Side-chain swaps in a minibinder against a hemerythrin family protein

The target is a hemerythrin family protein from Candidatus Accumulibacter, or possibly one domain of it. The site is a mostly helical surface where aromatic and aliphatic side chains lie among polar and charged ones.

Target sequence: MEIAFSPFLPDALLLDLPEVDAQHEEVFTRIESLKAGCFESSYVDIDEFQGLIELFERHFATEERIAREAGVNFSTHATIHRNTLDLLRKVLSDILAGSADAHSFLRYAEFWFERHIRDEDKRFVAKLQGSSHFDRPSKRRPVAADRYSSNHA

Starting binder, 78 residues: MSEPELRLRGIGVFVKYVVNNGLGYPPEQIESDIEPMREFLDEYRDEFLSDDADPETAAIYRAVMSAFRAYRARRRAQ

Co-folded model of the target and the binder:
């Protein structure tokens, strides 16, 4: 049996950290869902946008936990995460005020997240692999296998 | 709206919130993000500036390129 990722997470973005890879896929899936909703209704669902922010928060916390457990310095990466969350909250405020376009932002968020994985997360994985305290997870370990059921929409 | 135009508008967001407002991102990260955006912008320049292009699209393209030039000039002075 192989672990198959959706078409929203190409092989080039896989870090071989199943929990992290699953969350990366979830973020891209949420962005695509939000983009589709913007075209269908001409409005963004504010609760779903807030859900995207919460997903980023949980995902960033997961990476911080892994770094802490491995004894890897994460301070610069964590600063980027914090600034990104501040950006997301500012953009949501601007969308509500009518001064930002949700679809345009989702295009930027998609680009940013891909680049973040290629740059910061790959560097993070390289640091983990160099750490004597890192216990690399099995590629066949269970990942959030009931992702749809935990997504109580 | 075409796919390149949608992507251009996303770059407009990057400029508005990151390049112009400096939300605390390290300059090296900003430069790293600009590089692929510049490659895309160079590839589609003629489309965005064609006589058939939406005036708003051309305006966004020009604003983005102006912001990138200003940012690079500031970085060279450091």
């Amino acid at each position: 049996m192989e672990i198959a990722f959706s078409p929203f997470l190409p092989d080039a973005l896989l870090l071989d950290l199943p929990e992290v890879d699953a969350q990366h896929e979830e973020v891209f899936t949420r962005i695509e869902s939000l983009k589709a909703g913007c075209f269908e209704s001409s409005y963004v669902d504010i609760d779903e946008f807030q859900g995207l922010i919460e997903l980023f928060e949980r995902h960033f916390a997961t990476e911080e936990r892994i770094a802490r457990e491995a004894g890897v310095n994460f301070s610069t990466h964590a600063t980027i995460h914090r600034n990104t969350l501040d950006l997301l909250r500012k953009v949501l405020s601007d969308i509500l005020a009518g001064s930002a376009d949700a679809h345009s932002f989702l295009r930027y968020a998609e680009f940013w997240f891909e680049r973040h994985i290629r740059d910061e997360d790959k560097r993070f994985v390289a640091k983990l692999q160099g750490s004597s305290h890192f216990d690399r997870p099995s590629k066949r370990r269970p990942v959030a296998a009931d992702r749809y059921s935990s997504n109580h929409a | 709206m075409s796919e390149p135009e949608l992507r251009l508008r996303g770059i407009g967001v990057f400029v508005k919130y990151v390049v112009n407002n400096g939300l605390g991102y390290p300059p090296e990260q900003i430069e790293s993000d600009i590089e692929p955006m510049r490659e895309f912008l160079d590839e589609y320049r003629d489309e965005f500036l064609s006589d058939d292009a939406d005036p708003e699209t051309a305006a966004i393209y020009r604003a983005v390129m102006s912001a990138f030039r200003a940012y690079r000039a500031r970085r060279r002075a450091q």

All structures and binding outcomes here come from prediction rather than measurement. Each candidate makes one swap in the running best, initially the starting binder, and is compared with it. Only a swap that improves the prediction is carried forward.

1. The first candidate changes arginine 7 to tyrosine in binder helix 1, where Arg7 only grazes target Arg107. Predicted affinity decreases. Tyr7 lies against target Ile3 and Phe111, and this added packing does not explain the decline.

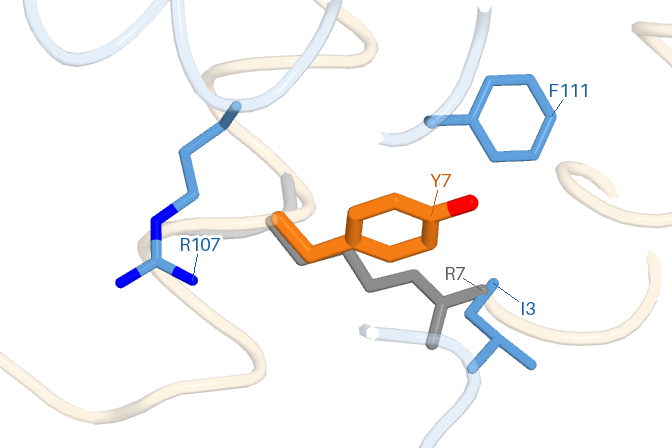
Arginine 7 to tyrosine, with the old side chain in gray, the new one in orange and target Ile3, Arg107 and Phe111 in blue. In every panel, a dashed line is a polar contact in that particular model; only those that persist from model to model count as bonds in the text.

2. Glycine 10 to asparagine adds a side chain where helix 1 lightly meets target Ser104, Arg107 and Tyr108. The candidate is far less likely to bind, by the model. Asn10 rests on Arg107, while hydrogen bonds from binder Tyr25 to target Thr84 and from binder Ser32 to target Arg115 disappear. A polar amide may be costly to bury here without a partner.

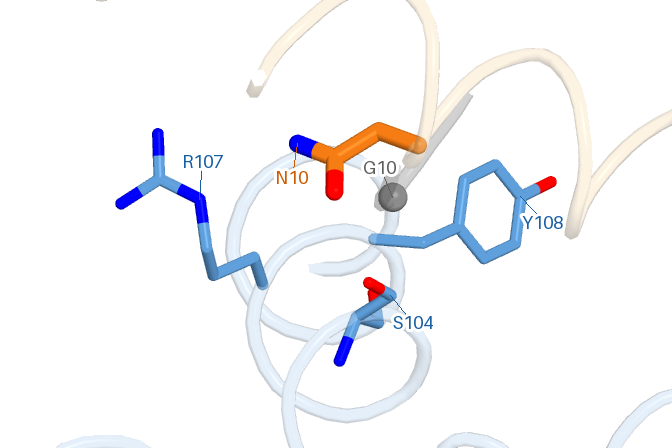
Glycine 10 to asparagine, with target Ser104, Arg107 and Tyr108.

3. Valine 13 to leucine lengthens a helix 1 residue seated against target Ser104, Phe105 and Tyr108. Predicted affinity decreases. Leu13 trades Phe105 for target Val91, and binder Met37 loses Tyr108, suggesting that the shorter side chain fits this patch better.

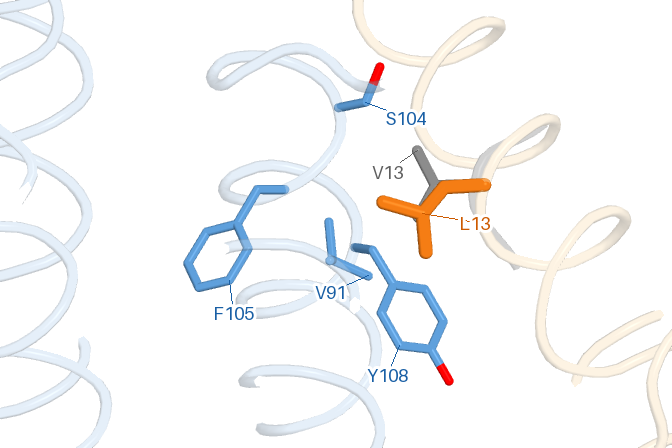
Valine 13 to leucine, with target Val91, Ser104, Phe105 and Tyr108.

4. In helix 3, arginine 76 to alanine trims a residue with no lasting target contact. Predicted affinity is essentially unchanged. Ala76 also stays clear of the target, which probably accounts for the indifference.

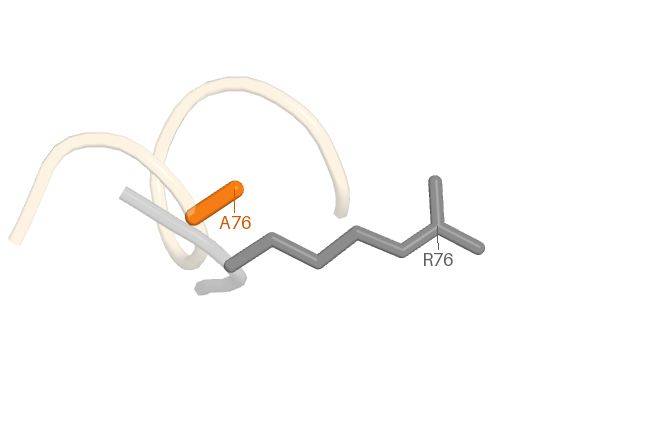
Arginine 76 to alanine, with no target residue near enough to draw.

5. Glutamate 3 to leucine replaces the helix 1 residue that forms a salt bridge with target Arg107. By the model, this candidate is less likely to bind. Leu3 only brushes the arginine and cannot pair with its charge, the likely source of the loss.

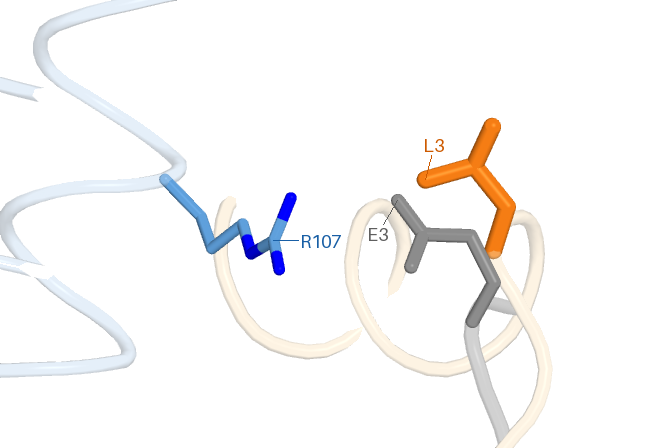
Glutamate 3 to leucine, beside target Arg107.

6. In helix 2, methionine 37 to tryptophan alters a side chain lying against target Tyr108 and Phe111. Predicted affinity decreases. Trp37 keeps these partners, but binder Val13 leaves target Phe105 and binder Ser32 loses its hydrogen bonding to target Arg115. The bulky indole may disturb how the helices sit.

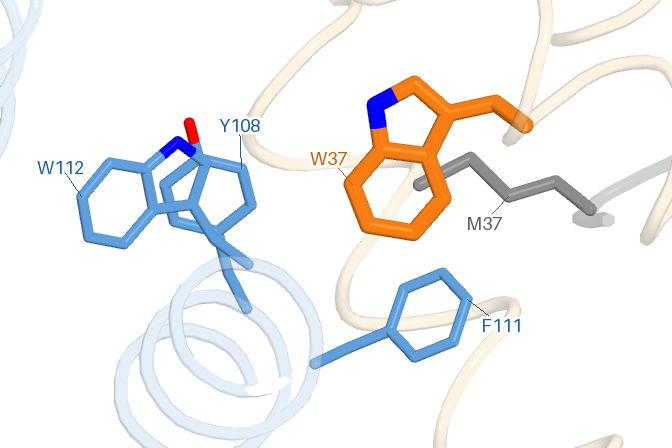
Methionine 37 to tryptophan, with target Tyr108, Phe111 and Trp112.

7. Serine 32 to aspartate changes a helix 2 residue whose backbone and side chain hydrogen-bond to target Arg115. The candidate is about as likely to bind, by the model. Asp32 retains only the backbone bond and forms no salt bridge, so the added charge appears to bring no advantage.

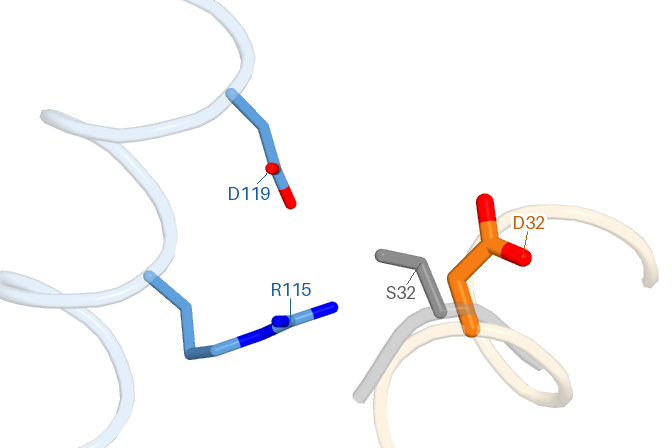
Serine 32 to aspartate, near target Arg115 and Asp119.

8. Valine 18 to tryptophan enlarges a helix 1 residue in faint contact with target Tyr108. Predicted affinity decreases sharply. Trp18 reaches target Leu87, Phe105, Tyr108 and Trp112, while binder Asp33 and Pro36 lose target Phe111 and binder Gln29 loses target Ile80. The ring seems to win its packing at the expense of helix 2.

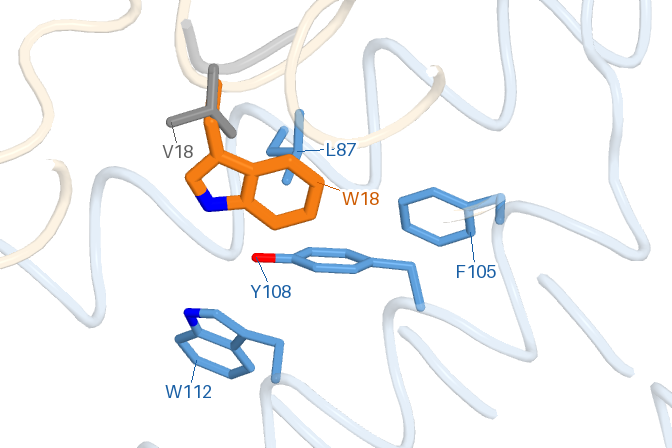
Valine 18 to tryptophan, among target Leu87, Phe105, Tyr108 and Trp112.

9. Glycine 10 to valine revisits the position that skims target Ser104, Arg107 and Tyr108. Predicted affinity holds roughly steady. Val10 sits against Arg107 and Tyr108, although helix 2 gives up some packing. Since valine is tolerated, the trouble with asparagine probably lies in polarity or shape more than size.

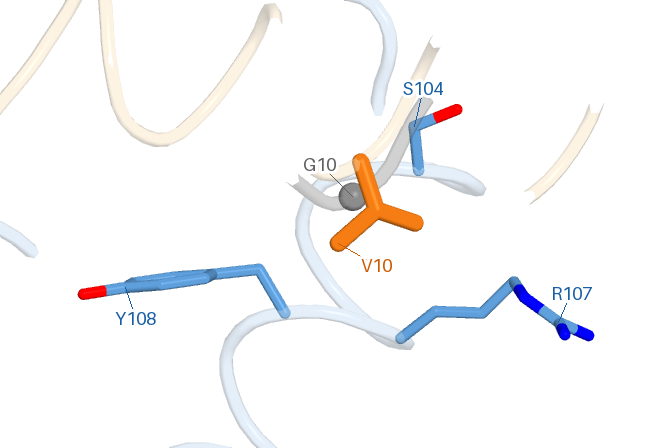
Glycine 10 to valine, with target Ser104, Arg107 and Tyr108.

10. Methionine 37 to glutamine puts an amide where the binder meets target Tyr108 and Phe111. Predicted affinity increases, and this candidate becomes the running best. Gln37 keeps only Phe111, and binder Leu6 gains target His103. A slim, polar side chain may suit this spot better than methionine or tryptophan, though the contacts offer no clear explanation.

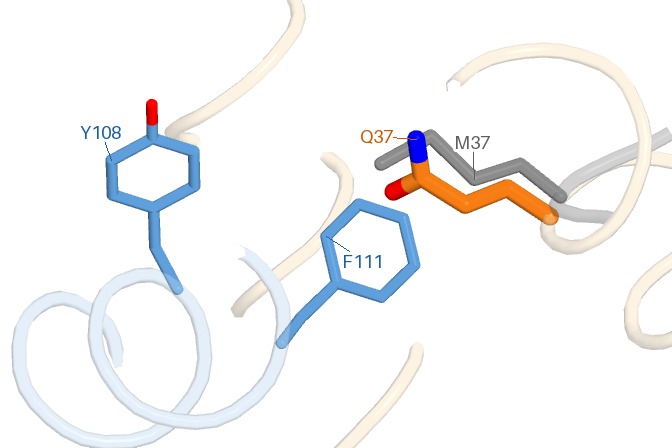
Methionine 37 to glutamine, with target Tyr108 and Phe111.

11. Glutamine 29 to tyrosine replaces a helix 2 residue that just reaches target Ile80 and Trp112. The model makes this candidate far less likely to bind. Tyr29 lies against target Ile80, Trp112 and Glu120 and hydrogen-bonds to Trp112. Binder Ser32, however, loses its side-chain bond to target Arg115, and binder Asp33 leaves target Phe111, so the ring may displace its helix neighbors.

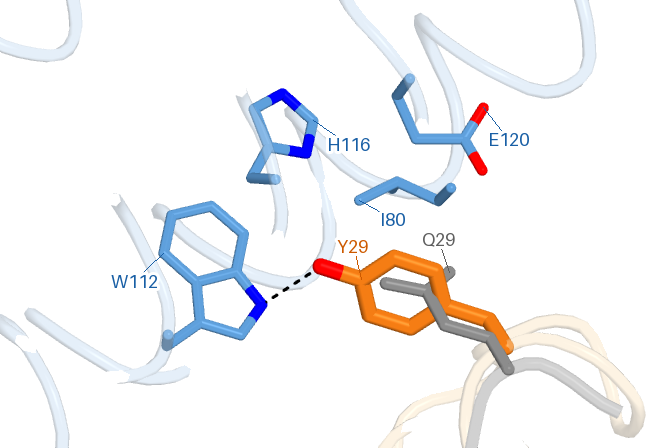
Glutamine 29 to tyrosine, with target Ile80, Trp112, His116 and Glu120.

12. Asparagine 21 to arginine changes a helix 1 residue that makes no consistent contact with the target. Predicted affinity decreases steeply. The binder can no longer be placed reliably on the target, so there are no contacts from which to infer a cause.

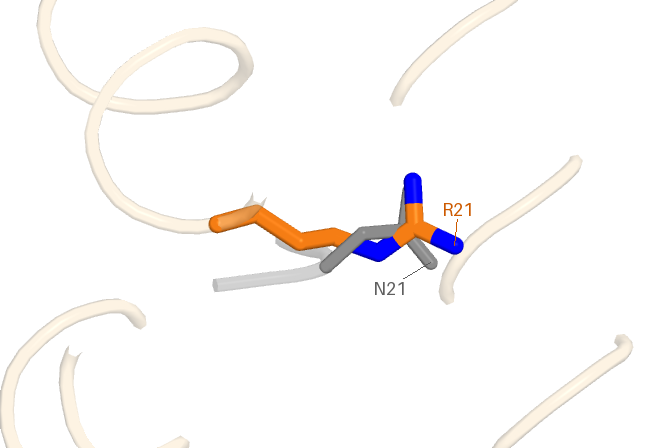
Asparagine 21 to arginine, with no target residue close enough to show.

13. Tyrosine 25 to phenylalanine removes a hydroxyl from the loop between helices 1 and 2. In the running best, Tyr25 rests against target Asn83 and Trp112 and hydrogen-bonds to Thr84 and Trp112. Predicted affinity decreases. Phe25 retains only the Asn83 contact, which suggests that the hydroxyl helps anchor the loop.

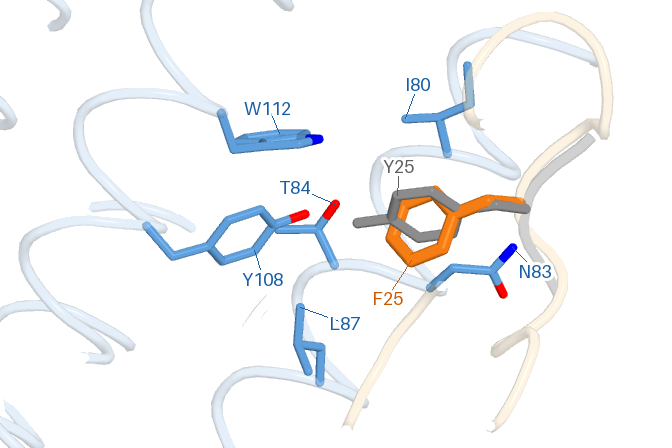
Tyrosine 25 to phenylalanine, with target residues including Asn83, Thr84 and Trp112.

14. The next swap is aspartate 33 to histidine in helix 2. Asp33 now touches target Phe111 and forms a salt bridge with Arg115, close to the like charge of target Asp119. The candidate is less likely to bind, by the model. His33 contacts target Phe111, Trp112 and Arg115, but this apparently cannot replace the salt bridge and the hydrogen bonding of binder Ser32 to Arg115, which also disappears.

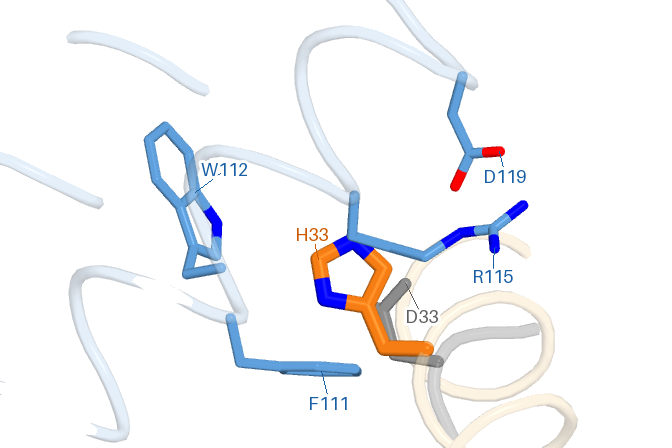
Aspartate 33 to histidine, with target Phe111, Trp112, Arg115 and Asp119.

15. Aspartate 33 to asparagine keeps the shape against target Phe111 but neutralizes the charge near target Arg115 and Asp119. Predicted affinity decreases. Asn33 stays on Phe111 without the salt bridge. Taken with the histidine result, this suggests that attraction to Arg115 outweighs any repulsion from Asp119.

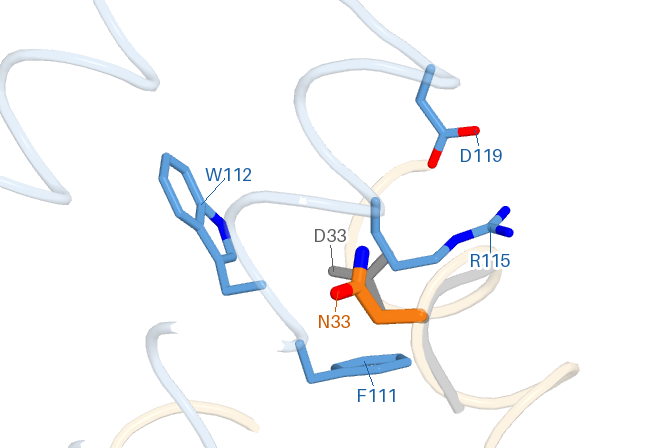
Aspartate 33 to asparagine, with target Phe111, Trp112, Arg115 and Asp119.

16. Proline 36 to isoleucine replaces a helix 2 residue set against target Phe111 and Arg115. The candidate is more likely to bind, by the model, and becomes the running best, with Gln37 retained. Ile36 has the same partners, while binder Tyr25 and Pro26 gain target Ile80. Isoleucine may cover the aromatic ring better, and it restores a backbone amide hydrogen that could steady the helix.

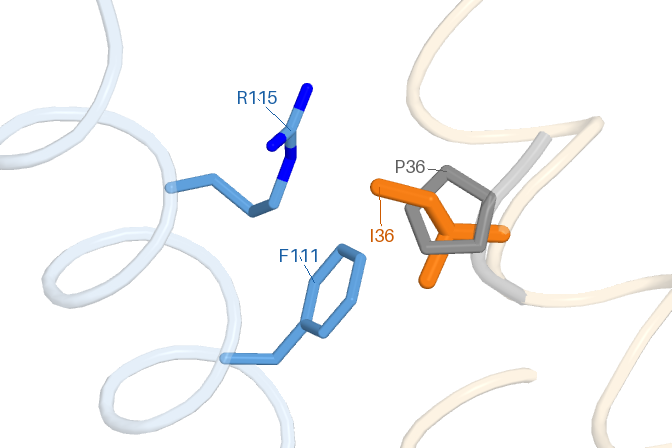
Proline 36 to isoleucine, with target Phe111 and Arg115.

17. Glutamine 29 to tyrosine is now made in the new running best, where Gln29 grazes target Ile80 and Glu120. Predicted affinity decreases greatly. The binder shifts on the target, placing Tyr29 against target Asn83. Binder Leu6, Ser32 and Asp33 lose contacts with target Arg107, Arg115 and Phe111, respectively, so the ring again appears to disturb the wider interface.

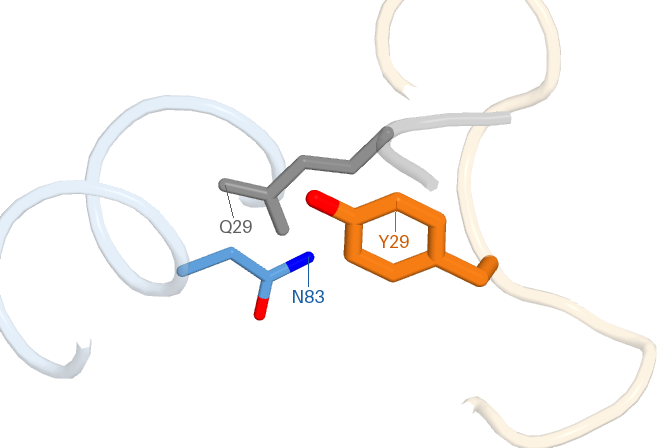
Glutamine 29 to tyrosine near target Asn83, with the old binder overlaid on the new pose.

18. Glutamine 29 to leucine puts an aliphatic side chain at the same light contact with target Ile80 and Glu120. Binding is far less likely, by the model. The binder moves, Leu29 scarcely reaches Ile80, and binder Tyr25 loses that residue. Leucine and tyrosine both lack glutamine's flexible amide, which may matter more than its sparse contacts imply.

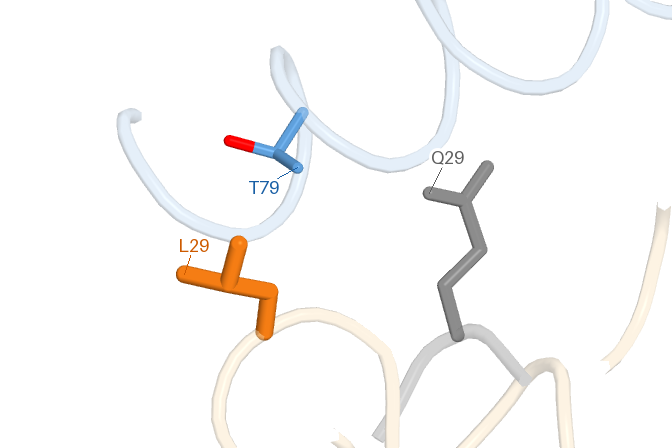
Glutamine 29 to leucine near target Thr79, with the old binder overlaid on the new pose.

19. Serine 32 to histidine exchanges a side chain that hydrogen-bonds to target Arg115. Predicted affinity stays about the same. His32 also bonds to Arg115 and so seems to fill the same role.

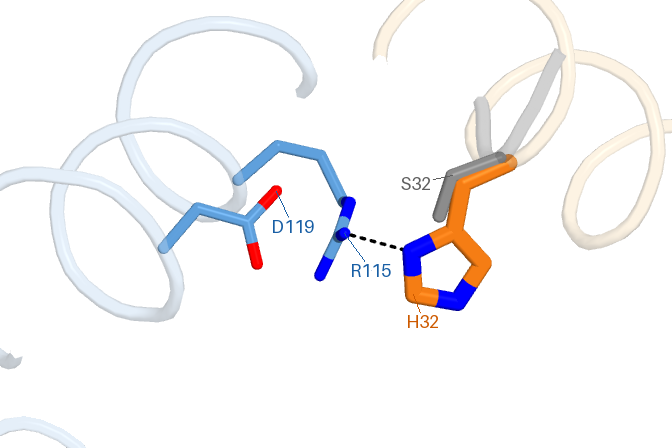
Serine 32 to histidine, near target Arg115 and Asp119.

The overall best is candidate 16, which carries methionine 37 to glutamine and proline 36 to isoleucine. Its predicted affinity is far higher than that of the starting binder, and its interface is modelled with confidence.

Final sequence: MSEPELRLRGIGVFVKYVVNNGLGYPPEQIESDIEIQREFLDEYRDEFLSDDADPETAAIYRAVMSAFRAYRARRRAQ

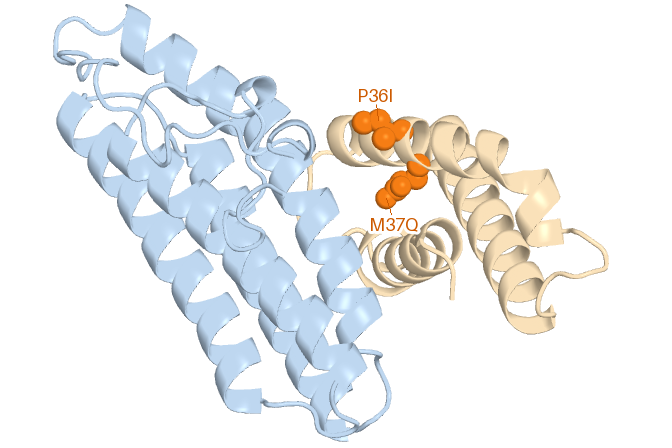
The final complex, with the target in pale blue, the binder in pale orange and the side chains that differ from the start as orange spheres.

The predictions favor a binder that covers the target's aromatic surface with moderately sized side chains and pairs acids with its arginines. In helix 1, this means Glu3 against target Arg107 and compact valines at 13 and 18 against target Tyr108. Binder Leu6, Phe14, Lys16 and Tyr17 also line the interface, though no swap tests them. In the loop, tyrosine is favored at 25, where it hydrogen-bonds to target Thr84.

In helix 2, the predictions favor glutamine at 29, aspartate at 33 to pair with target Arg115, and isoleucine at 36 and glutamine at 37 against target Phe111. Binder position 32 accepts serine, aspartate or histidine, and position 10 in helix 1 accepts glycine or valine.

The predictions disfavor removing the acids at binder positions 3 and 33, placing large aromatic rings at 7, 18, 29 or 37, and introducing leucine at 13 or 29, asparagine at 10 or arginine at 21. Extra local packing is a poor guide on this target, since bulkier side chains often gain it while modelled contacts elsewhere are lost.